Side-chain changes in a minibinder against UPF0297 protein E5347_03480

Target sequence: MNNNLDQTMQFNLSINKGDLTKSILTDVYNALQEKGYNPVNQLVGYLISGDPSYITSYNGARALLRKLERDEILEEVIKSYLEIK

Starting binder sequence: SREKLLQAQTMVLKALVKEIKRQIEAAGLDVKDPKTFAKAIEILKAALKFIADNMDEVQKIADIPDGNPAGKQPLIDPLVVEFSPIAKKIIAQ

Predicted complex (target, then binder):
Amino acid sequence: MNNNLDQTMQFNLSINKGDLTKSILTDVYNALQEKGYNPVNQLVGYLISGDPSYITSYNGARALLRKLERDEILEEVIKSYLEIK
Amino acid sequence: SREKLLQAQTMVLKALVKEIKRQIEAAGLDVKDPKTFAKAIEILKAALKFIADNMDEVQKIADIPDGNPAGKQPLIDPLVVEFSPIAKKIIAQ
Repeated sequence: MNNNLDQTMQFNLSINKGDLTKSILTDVYNALQEKGYNPVNQLVGYLISGDPSYITSYNGARALLRKLERDEILEEVIKSYLEIK
Repeated sequence: SREKLLQAQTMVLKALVKEIKRQIEAAGLDVKDPKTFAKAIEILKAALKFIADNMDEVQKIADIPDGNPAGKQPLIDPLVVEFSPIAKKIIAQ
């Protein structure tokens, strides 16, 4: 009972890390799709090359993506693909 | 074209990720375990580097017309075979 605040803070911190990365990737995906790209192909090209030009600047998507390290993106991909959730 | 090359890279990456999953399962490992998850990340990074190092072969896949998707698999399969021991080595660490 007295640990509800601590659990809420720990839960919010955990959600903020994963949710922020997921939110950024969702925004980048949507921006790429709106510009007529295949979002998965563009993100794969970025992950392989490290070249941010694969990611449109439309809706600030390139700037959002720069907030993420490659490892953070890969962690979310692994979680999603391997159904760790 | 650039679009076709990106499509081929994605096809190869998907095939390599399928091989990563197969090997993790064959080893009896659970990706929810933090050590296994870290290995999965390392293997995925190795897969990205492998594609970058084999761009000539990826380009051959991209050169096969979309109307002949069955023609792409014979070029993808050898890449998976070549990648397989790289993944196995990381899993064994």

The target is UPF0297 protein E5347_03480 from the Terrabacteria group, or possibly one domain of it. Its site is largely helical, with hydrophobic residues such as Val44, Ile48, Leu74 and Ile78, the rings of Tyr54 and Tyr81, and the polar Asn41, Asp71 and Glu75. The 93-residue binder meets it with helices 1 and 2 and the loop between them.

All structures and binding outcomes here come from a computational model, not from measurement. Each round alters the best design so far, called the parent. From here on, target residues are marked as such, and all others belong to the binder.

1. Which bin suits a variant with valine in place of Ile41, proline in place of Leu44 and histidine in place of Leu48: stronger binder, weaker binder or no change? Prediction: A much weaker binder. In the parent, these helix 2 residues together cover target Leu47, Leu74, Glu75 and Ile78, whereas the variant cannot be placed reliably on the target. Proline tends to break helices and histidine brings polarity to a greasy patch, but the three effects cannot be separated.

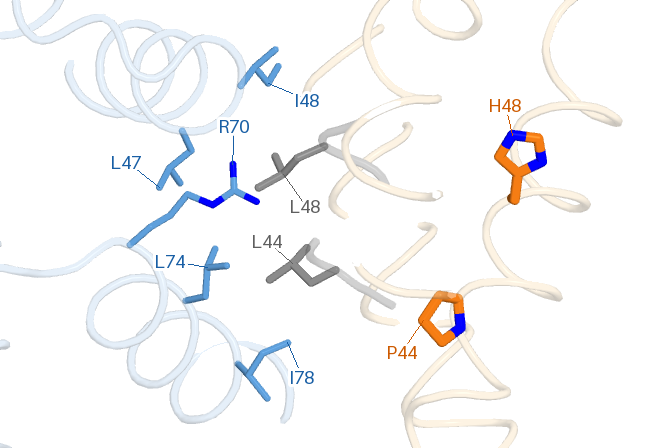
Histidine in place of Leu48 and proline in place of Leu44, overlaid on the parent's pose near target Leu47, Ile48, Arg70, Leu74 and Ile78, with old side chains gray, new ones orange and target residues blue. The close-ups each come from a single predicted structure, whose polar contacts are dashed; some don't hold up in repeat predictions, and the text doesn't count them.

2. Does tyrosine in place of Phe37 hurt binding? Prediction: No, binding is essentially unchanged, and the parent stays. On helix 2, phenylalanine rests against target Glu75, Ile78 and Lys79. Tyrosine keeps the first two, trades target Lys79 for Ile84 and hydrogen-bonds to the backbone of target Glu75, while Ile41 loses target Leu74. The gains and losses seem to cancel.

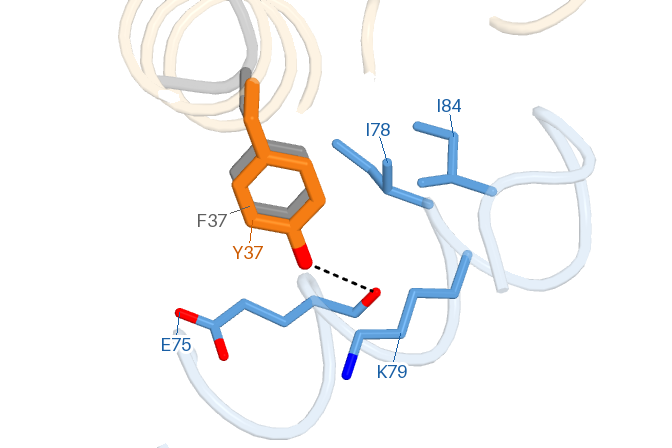
Tyrosine in place of Phe37, beside target Glu75, Ile78, Lys79 and Ile84.

3. Would a variant with glutamate in place of Leu13 bind better or worse than the parent? Prediction: Far worse. Leu13, on helix 1, lies against target Val44, and with glutamate no dependable arrangement of the complex emerges. Burying a charge against a hydrophobic side chain is the likely cost.

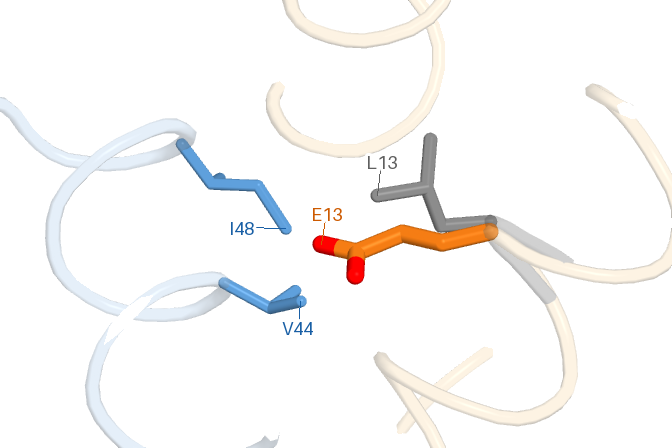
Glutamate in place of Leu13, overlaid on the parent's pose near target Val44 and Ile48.

4. Do tyrosine in place of Arg2, lysine in place of Ile41 and tyrosine in place of Leu48 give a stronger binder, a weaker binder or no change? Prediction: A weaker binder. Tyr2, on helix 1, still meets target Tyr54, and Tyr48 still meets target Leu47 and Leu74. Lys41 gains salt bridges to target Asp71 and Glu75 but gives up target Leu74. The ion pairs may not repay the lost hydrophobic packing, although either tyrosine could also be responsible.

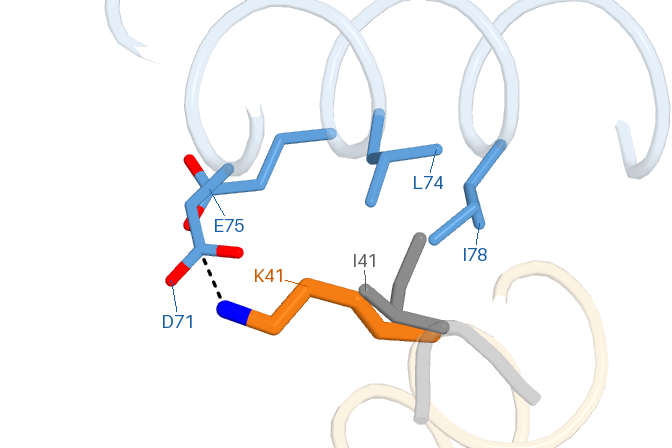
Lysine in place of Ile41, among target Asp71, Leu74, Glu75 and Ile78.

5. Does tyrosine in place of Leu13 hurt binding? Prediction: Yes, severely. Leucine's contact with target Val44 gives way to a complex too uncertain to interpret. Since both a charged residue and a bulky ring fare badly here, the position appears to need a nonpolar side chain of moderate size.

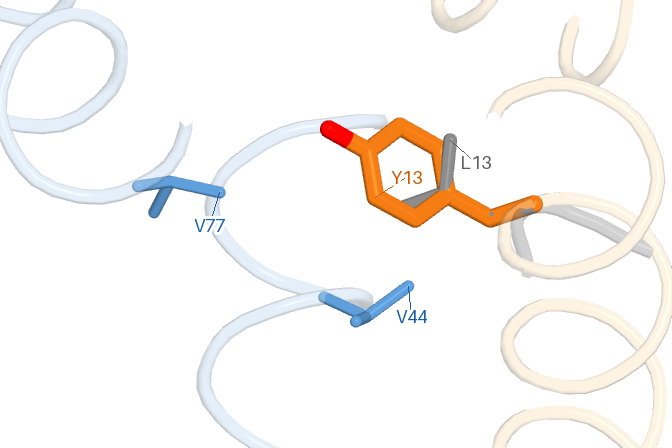
Tyrosine in place of Leu13, overlaid on the parent's pose near target Val44 and Val77.

6. Would the design bind better or worse with valine in place of Leu6? Prediction: Far worse than the parent. This helix 1 position keeps its contact with target Tyr54 and adds target Asn41, and Arg2 gains a hydrogen bond to target Ser53. The contacts therefore do not explain the drop. Valine's shorter reach and lower preference for helices may contribute.

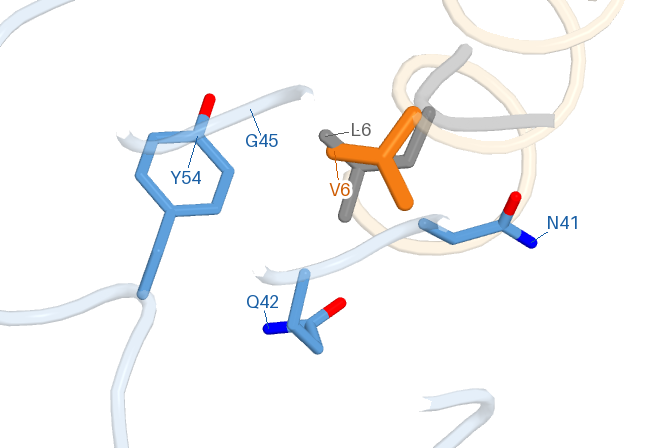
Valine in place of Leu6, near target Asn41, Gln42, Gly45 and Tyr54.

7. Where does methionine in place of Thr10 belong: stronger binder, weaker binder or no change? Prediction: A much weaker binder. Thr10, on helix 1, both hydrogen-bonds to target Asn41 and leans on target Val44, and the variant has no trustworthy placement. Methionine lacks the hydroxyl and is longer, so it may both forfeit the bond and crowd the site.

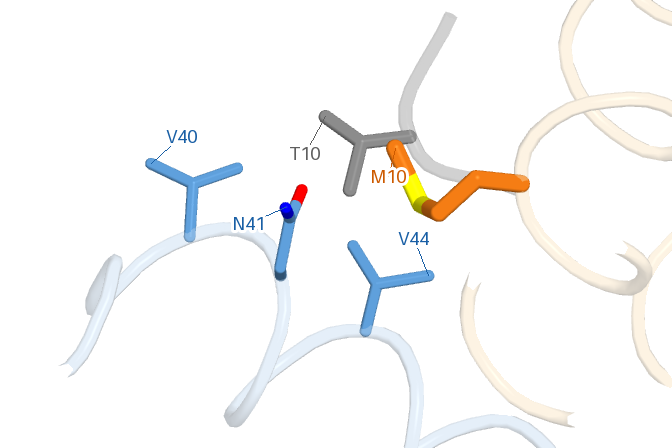
Methionine in place of Thr10, near target Val40, Asn41 and Val44.

8. Does glycine in place of Ala52 hurt binding? Prediction: Yes, it does. Either residue only grazes target Ile48 from helix 2, so the contacts offer little explanation. Glycine makes a backbone more flexible, and a less stable helix is a plausible cause.

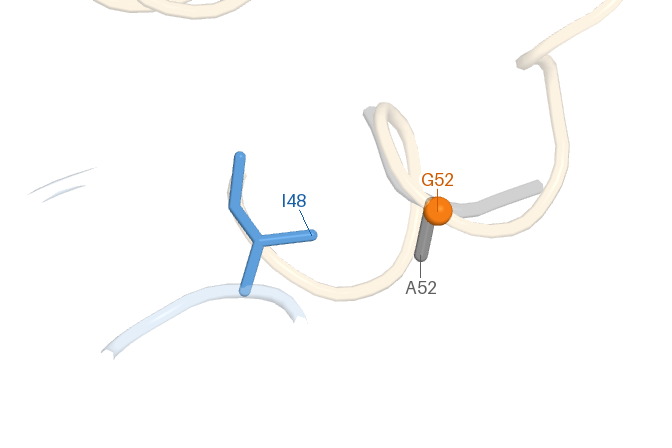
Glycine in place of Ala52, beside target Ile48.

9. Would a variant with threonine in place of Gln7 bind better or worse than the parent? Prediction: Neither; about the same, and the change is not kept. Glutamine, on helix 1, just brushes target Asn41, whereas threonine hydrogen-bonds to it. Such a bond often replaces one with water, which may be why it brings no clear benefit.

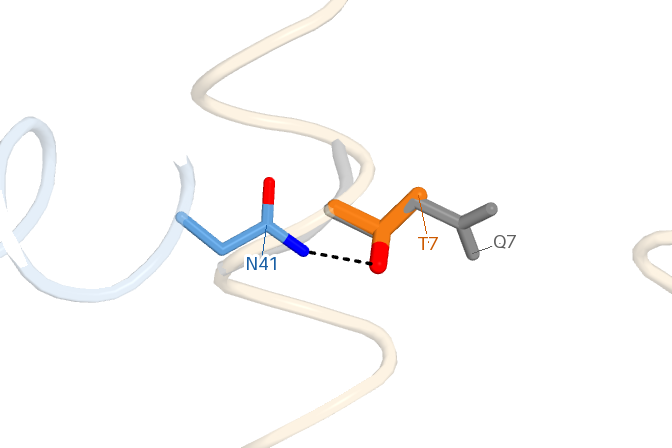
Threonine in place of Gln7, beside target Asn41.

10. Which bin fits glutamine in place of Lys21, alanine in place of Leu44 and methionine in place of Lys45: stronger, weaker or unchanged binding? Prediction: Much weaker. Position 21, on helix 1, shifts from target Tyr81 to Leu82. Ala44 scarcely reaches target Leu74 and Ile78, which leucine covers. Met45 keeps target Leu74 but loses the salt bridge to target Asp71, and Ile41 slips off target Leu74. Lost packing and lost charge pairing could both matter.

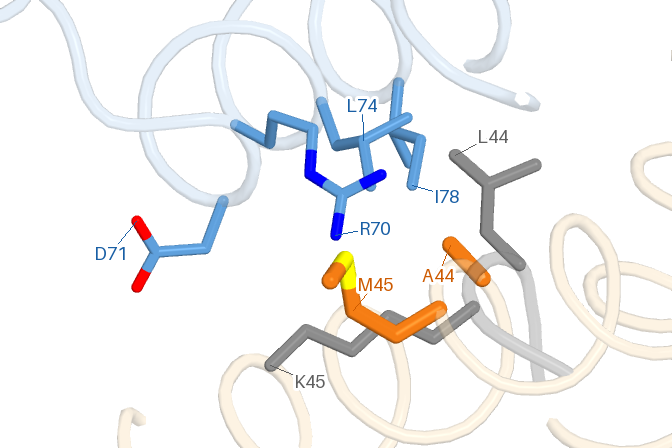
Methionine in place of Lys45 and alanine in place of Leu44, near target Arg70, Asp71, Leu74 and Ile78.

11. Do isoleucine in place of Leu6, leucine in place of Phe37 and threonine in place of Lys45 hurt binding? Prediction: Yes, greatly. The original residues reach target Tyr54 on one side of the site and target Asp71, Leu74, Glu75, Ile78 and Lys79 on the other. The variant finds no convincing fit. Isoleucine branches near the backbone, like the valine of round 6, and threonine cannot form a salt bridge, but neither can be singled out.

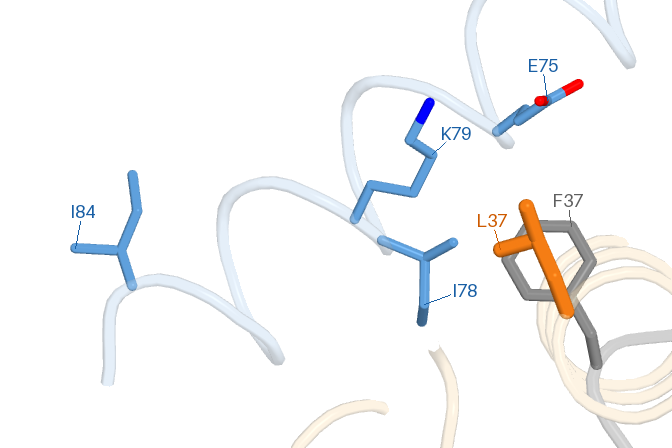
Leucine in place of Phe37, near target Glu75, Ile78, Lys79 and Ile84.

12. Would the design bind better or worse with leucine in place of Ile41? Prediction: Better, and this variant becomes the parent. Leucine retains target Leu74 and Ile78 and releases target Glu75, while nearby Leu44 gains target Val77. The two side chains are isomers, so moving the branch point may let helix 2 settle more snugly on the hydrophobic surface.

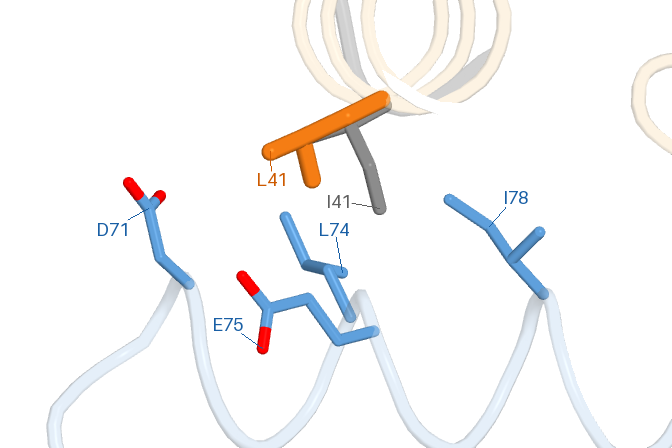
Leucine in place of Ile41, among target Asp71, Leu74, Glu75 and Ile78.

13. Does tyrosine in place of Lys21 give a stronger binder, a weaker binder or no change? Prediction: A much weaker binder. In this parent Lys21 touches target Leu82, as does tyrosine. The losses lie elsewhere: Ala40 parts from target Ile78, and Leu44 from target Val77. A rigid ring on helix 1 perhaps disturbs the seating of helix 2.

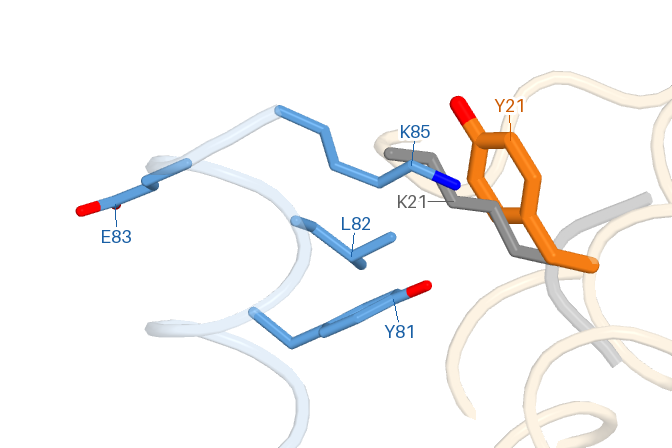
Tyrosine in place of Lys21, near target Tyr81, Leu82, Glu83 and Lys85.

14. Does leucine in place of Phe37, made alone, hurt binding? Prediction: No, binding is essentially unchanged, and phenylalanine stays. Leucine holds target Glu75 and Lys79 but not Ile78. Val31 also loses target Leu82, and Leu41 loses target Ile78, at little apparent cost. This tolerance suggests that the drop in round 11 owes more to the other two changes, though the parent there differs.

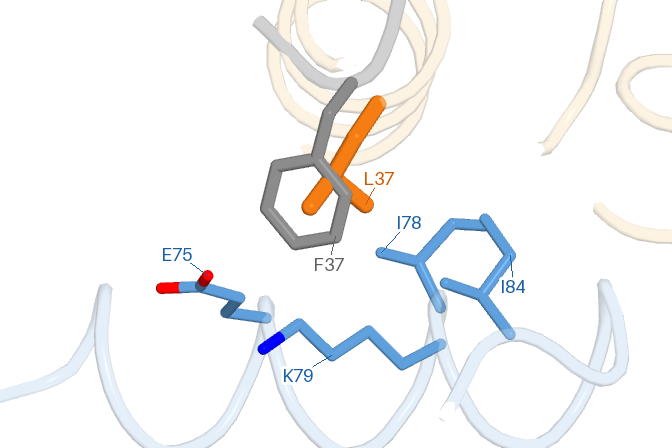
Leucine in place of Phe37, beside target Glu75, Ile78, Lys79 and Ile84.

15. Would a variant with serine in place of Gln7, phenylalanine in place of Ile20 and tryptophan in place of Lys45 bind better or worse than the parent? Prediction: Worse. On helix 1, positions 7 and 20 remain in glancing contact with target Asn41 and Leu82, respectively. Trp45 spreads over target Arg70, Asp71 and Leu74, and Leu41 gains target Glu75, but the salt bridge to target Asp71 becomes a hydrogen bond. The lost charge may outweigh the added packing, although the other changes could share the blame.

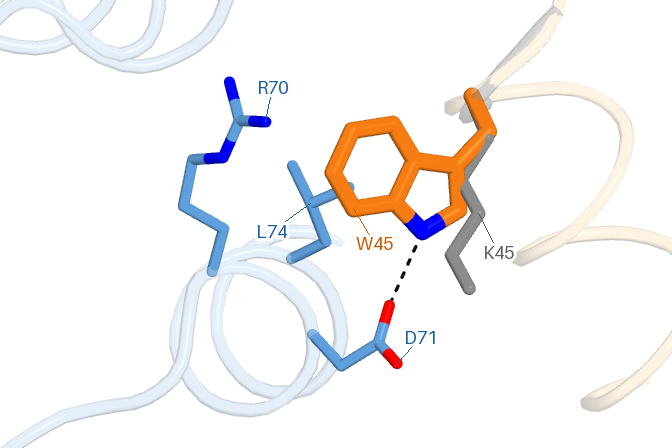
Tryptophan in place of Lys45, near target Arg70, Asp71 and Leu74.

16. Where does methionine in place of Val17 belong: stronger binder, weaker binder or no change? Prediction: A stronger binder, carried forward as the parent. From helix 1, valine meets target Tyr81, and methionine extends to target Val77 as well. Lys18 gains a backbone hydrogen bond with target Tyr81, Lys21 comes to rest on that residue too, and Leu41 exchanges target Ile78 for Glu75. The longer, flexible side chain probably fills space that valine leaves open.

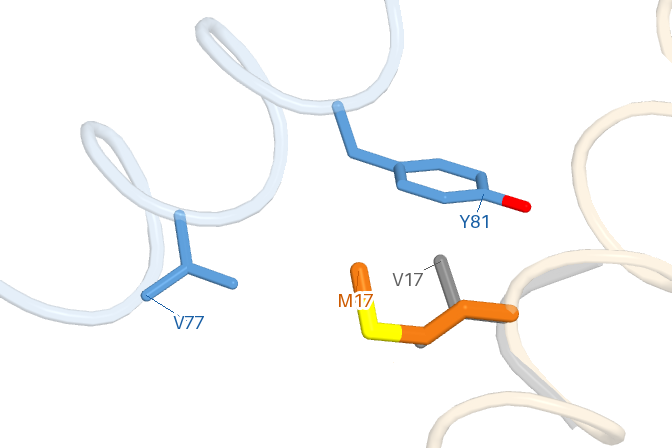
Methionine in place of Val17, beside target Val77 and Tyr81.

17. Does histidine in place of Leu6 hurt binding? Prediction: Yes, it weakens binding. Histidine stays against target Tyr54 and adds a hydrogen bond to target Gln42, while Val31, in the loop, loses target Leu82. Taken with round 6, this suggests that leucine's shape and nonpolar character are worth more here than an extra contact.

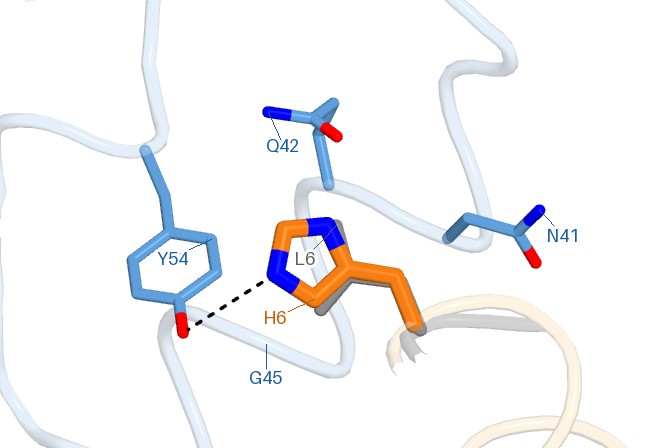
Histidine in place of Leu6, near target Asn41, Gln42, Gly45 and Tyr54.

18. Would the design bind better or worse with glutamate in place of Arg2, asparagine in place of Lys32 and methionine in place of Ile43? Prediction: Better, and all three pass into the parent. None of the replaced residues has a lasting hold on the target at this stage. Glu2 skims target Tyr54, Asn32 in the loop skims target Ile84 and Lys85, and Met43 on helix 2 makes no consistent contact. These slight touches do not explain the gain, which might reflect altered charge or packing within the binder.

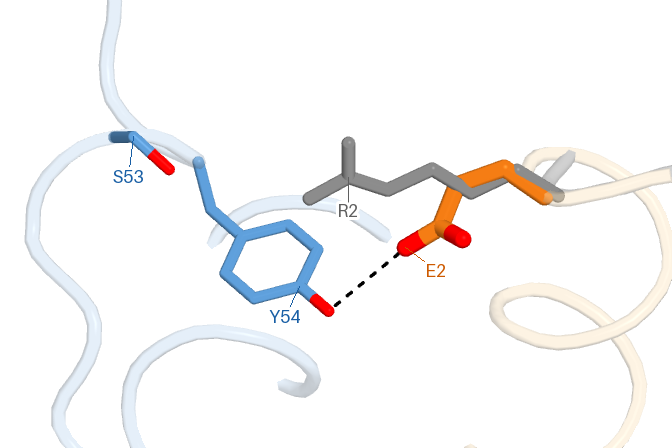
Glutamate in place of Arg2, near target Ser53 and Tyr54.

19. Which bin fits valine in place of Ile24, tryptophan in place of Leu44 and histidine in place of Lys45: stronger, weaker or unchanged binding? Prediction: Much weaker. Val24, on helix 1, loses isoleucine's contact with target Leu82. Trp44 adds target Tyr81 to leucine's partners, and His45 has a hydrogen bond to target Asp71 instead of a salt bridge. Nearby contacts reshuffle, with Leu48 gaining target Ile48, Val31 losing target Leu82 and Ala40 losing target Ile78. Crowding and lost charge pairing are both plausible, but neither is isolated.

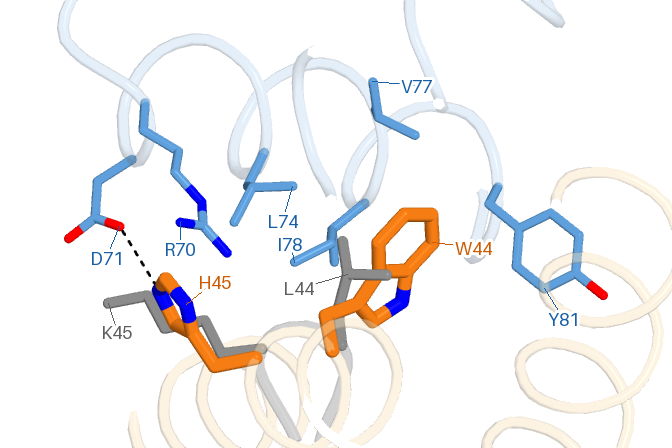
Tryptophan in place of Leu44 and histidine in place of Lys45, near target Arg70, Asp71, Leu74, Val77, Ile78 and Tyr81.

The best design overall comes from round 18 and carries Glu2, Met17, Asn32, Leu41 and Met43. Its interface is modelled with confidence, and it is predicted to bind far better than the start.

Final binder sequence: SEEKLLQAQTMVLKALMKEIKRQIEAAGLDVNDPKTFAKALEMLKAALKFIADNMDEVQKIADIPDGNPAGKQPLIDPLVVEFSPIAKKIIAQ

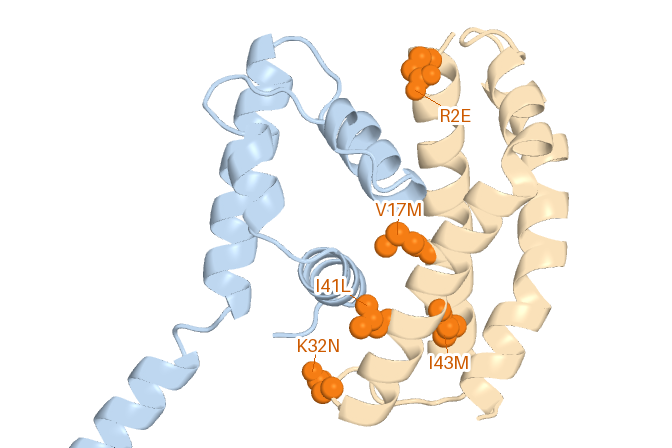
The whole final complex, with the target pale blue, the binder pale orange and the side chains that differ from the start as orange spheres.

The predictions favor a closely fitted hydrophobic face with a few polar anchors. On helix 1, they favor leucine at position 6 against target Tyr54, threonine at 10 for target Asn41 and Val44, leucine at 13 against target Val44, and methionine at 17 beside target Tyr81. On helix 2, they favor leucines at 41, 44 and 48 around target Leu74, with lysine at 45 paired to target Asp71. The evidence for positions 44, 45 and 48 comes only from combined changes, as does the support for Glu2, Asn32 and Met43. Position 37 accepts phenylalanine, tyrosine or leucine, and position 7 accepts glutamine or threonine.

The predictions argue against glutamate or tyrosine at 13, methionine at 10, valine or histidine at 6, tyrosine at 21, and helix-weakening residues in helix 2. They also give little reason to trade a well-fitted nonpolar side chain for an extra hydrogen bond or salt bridge.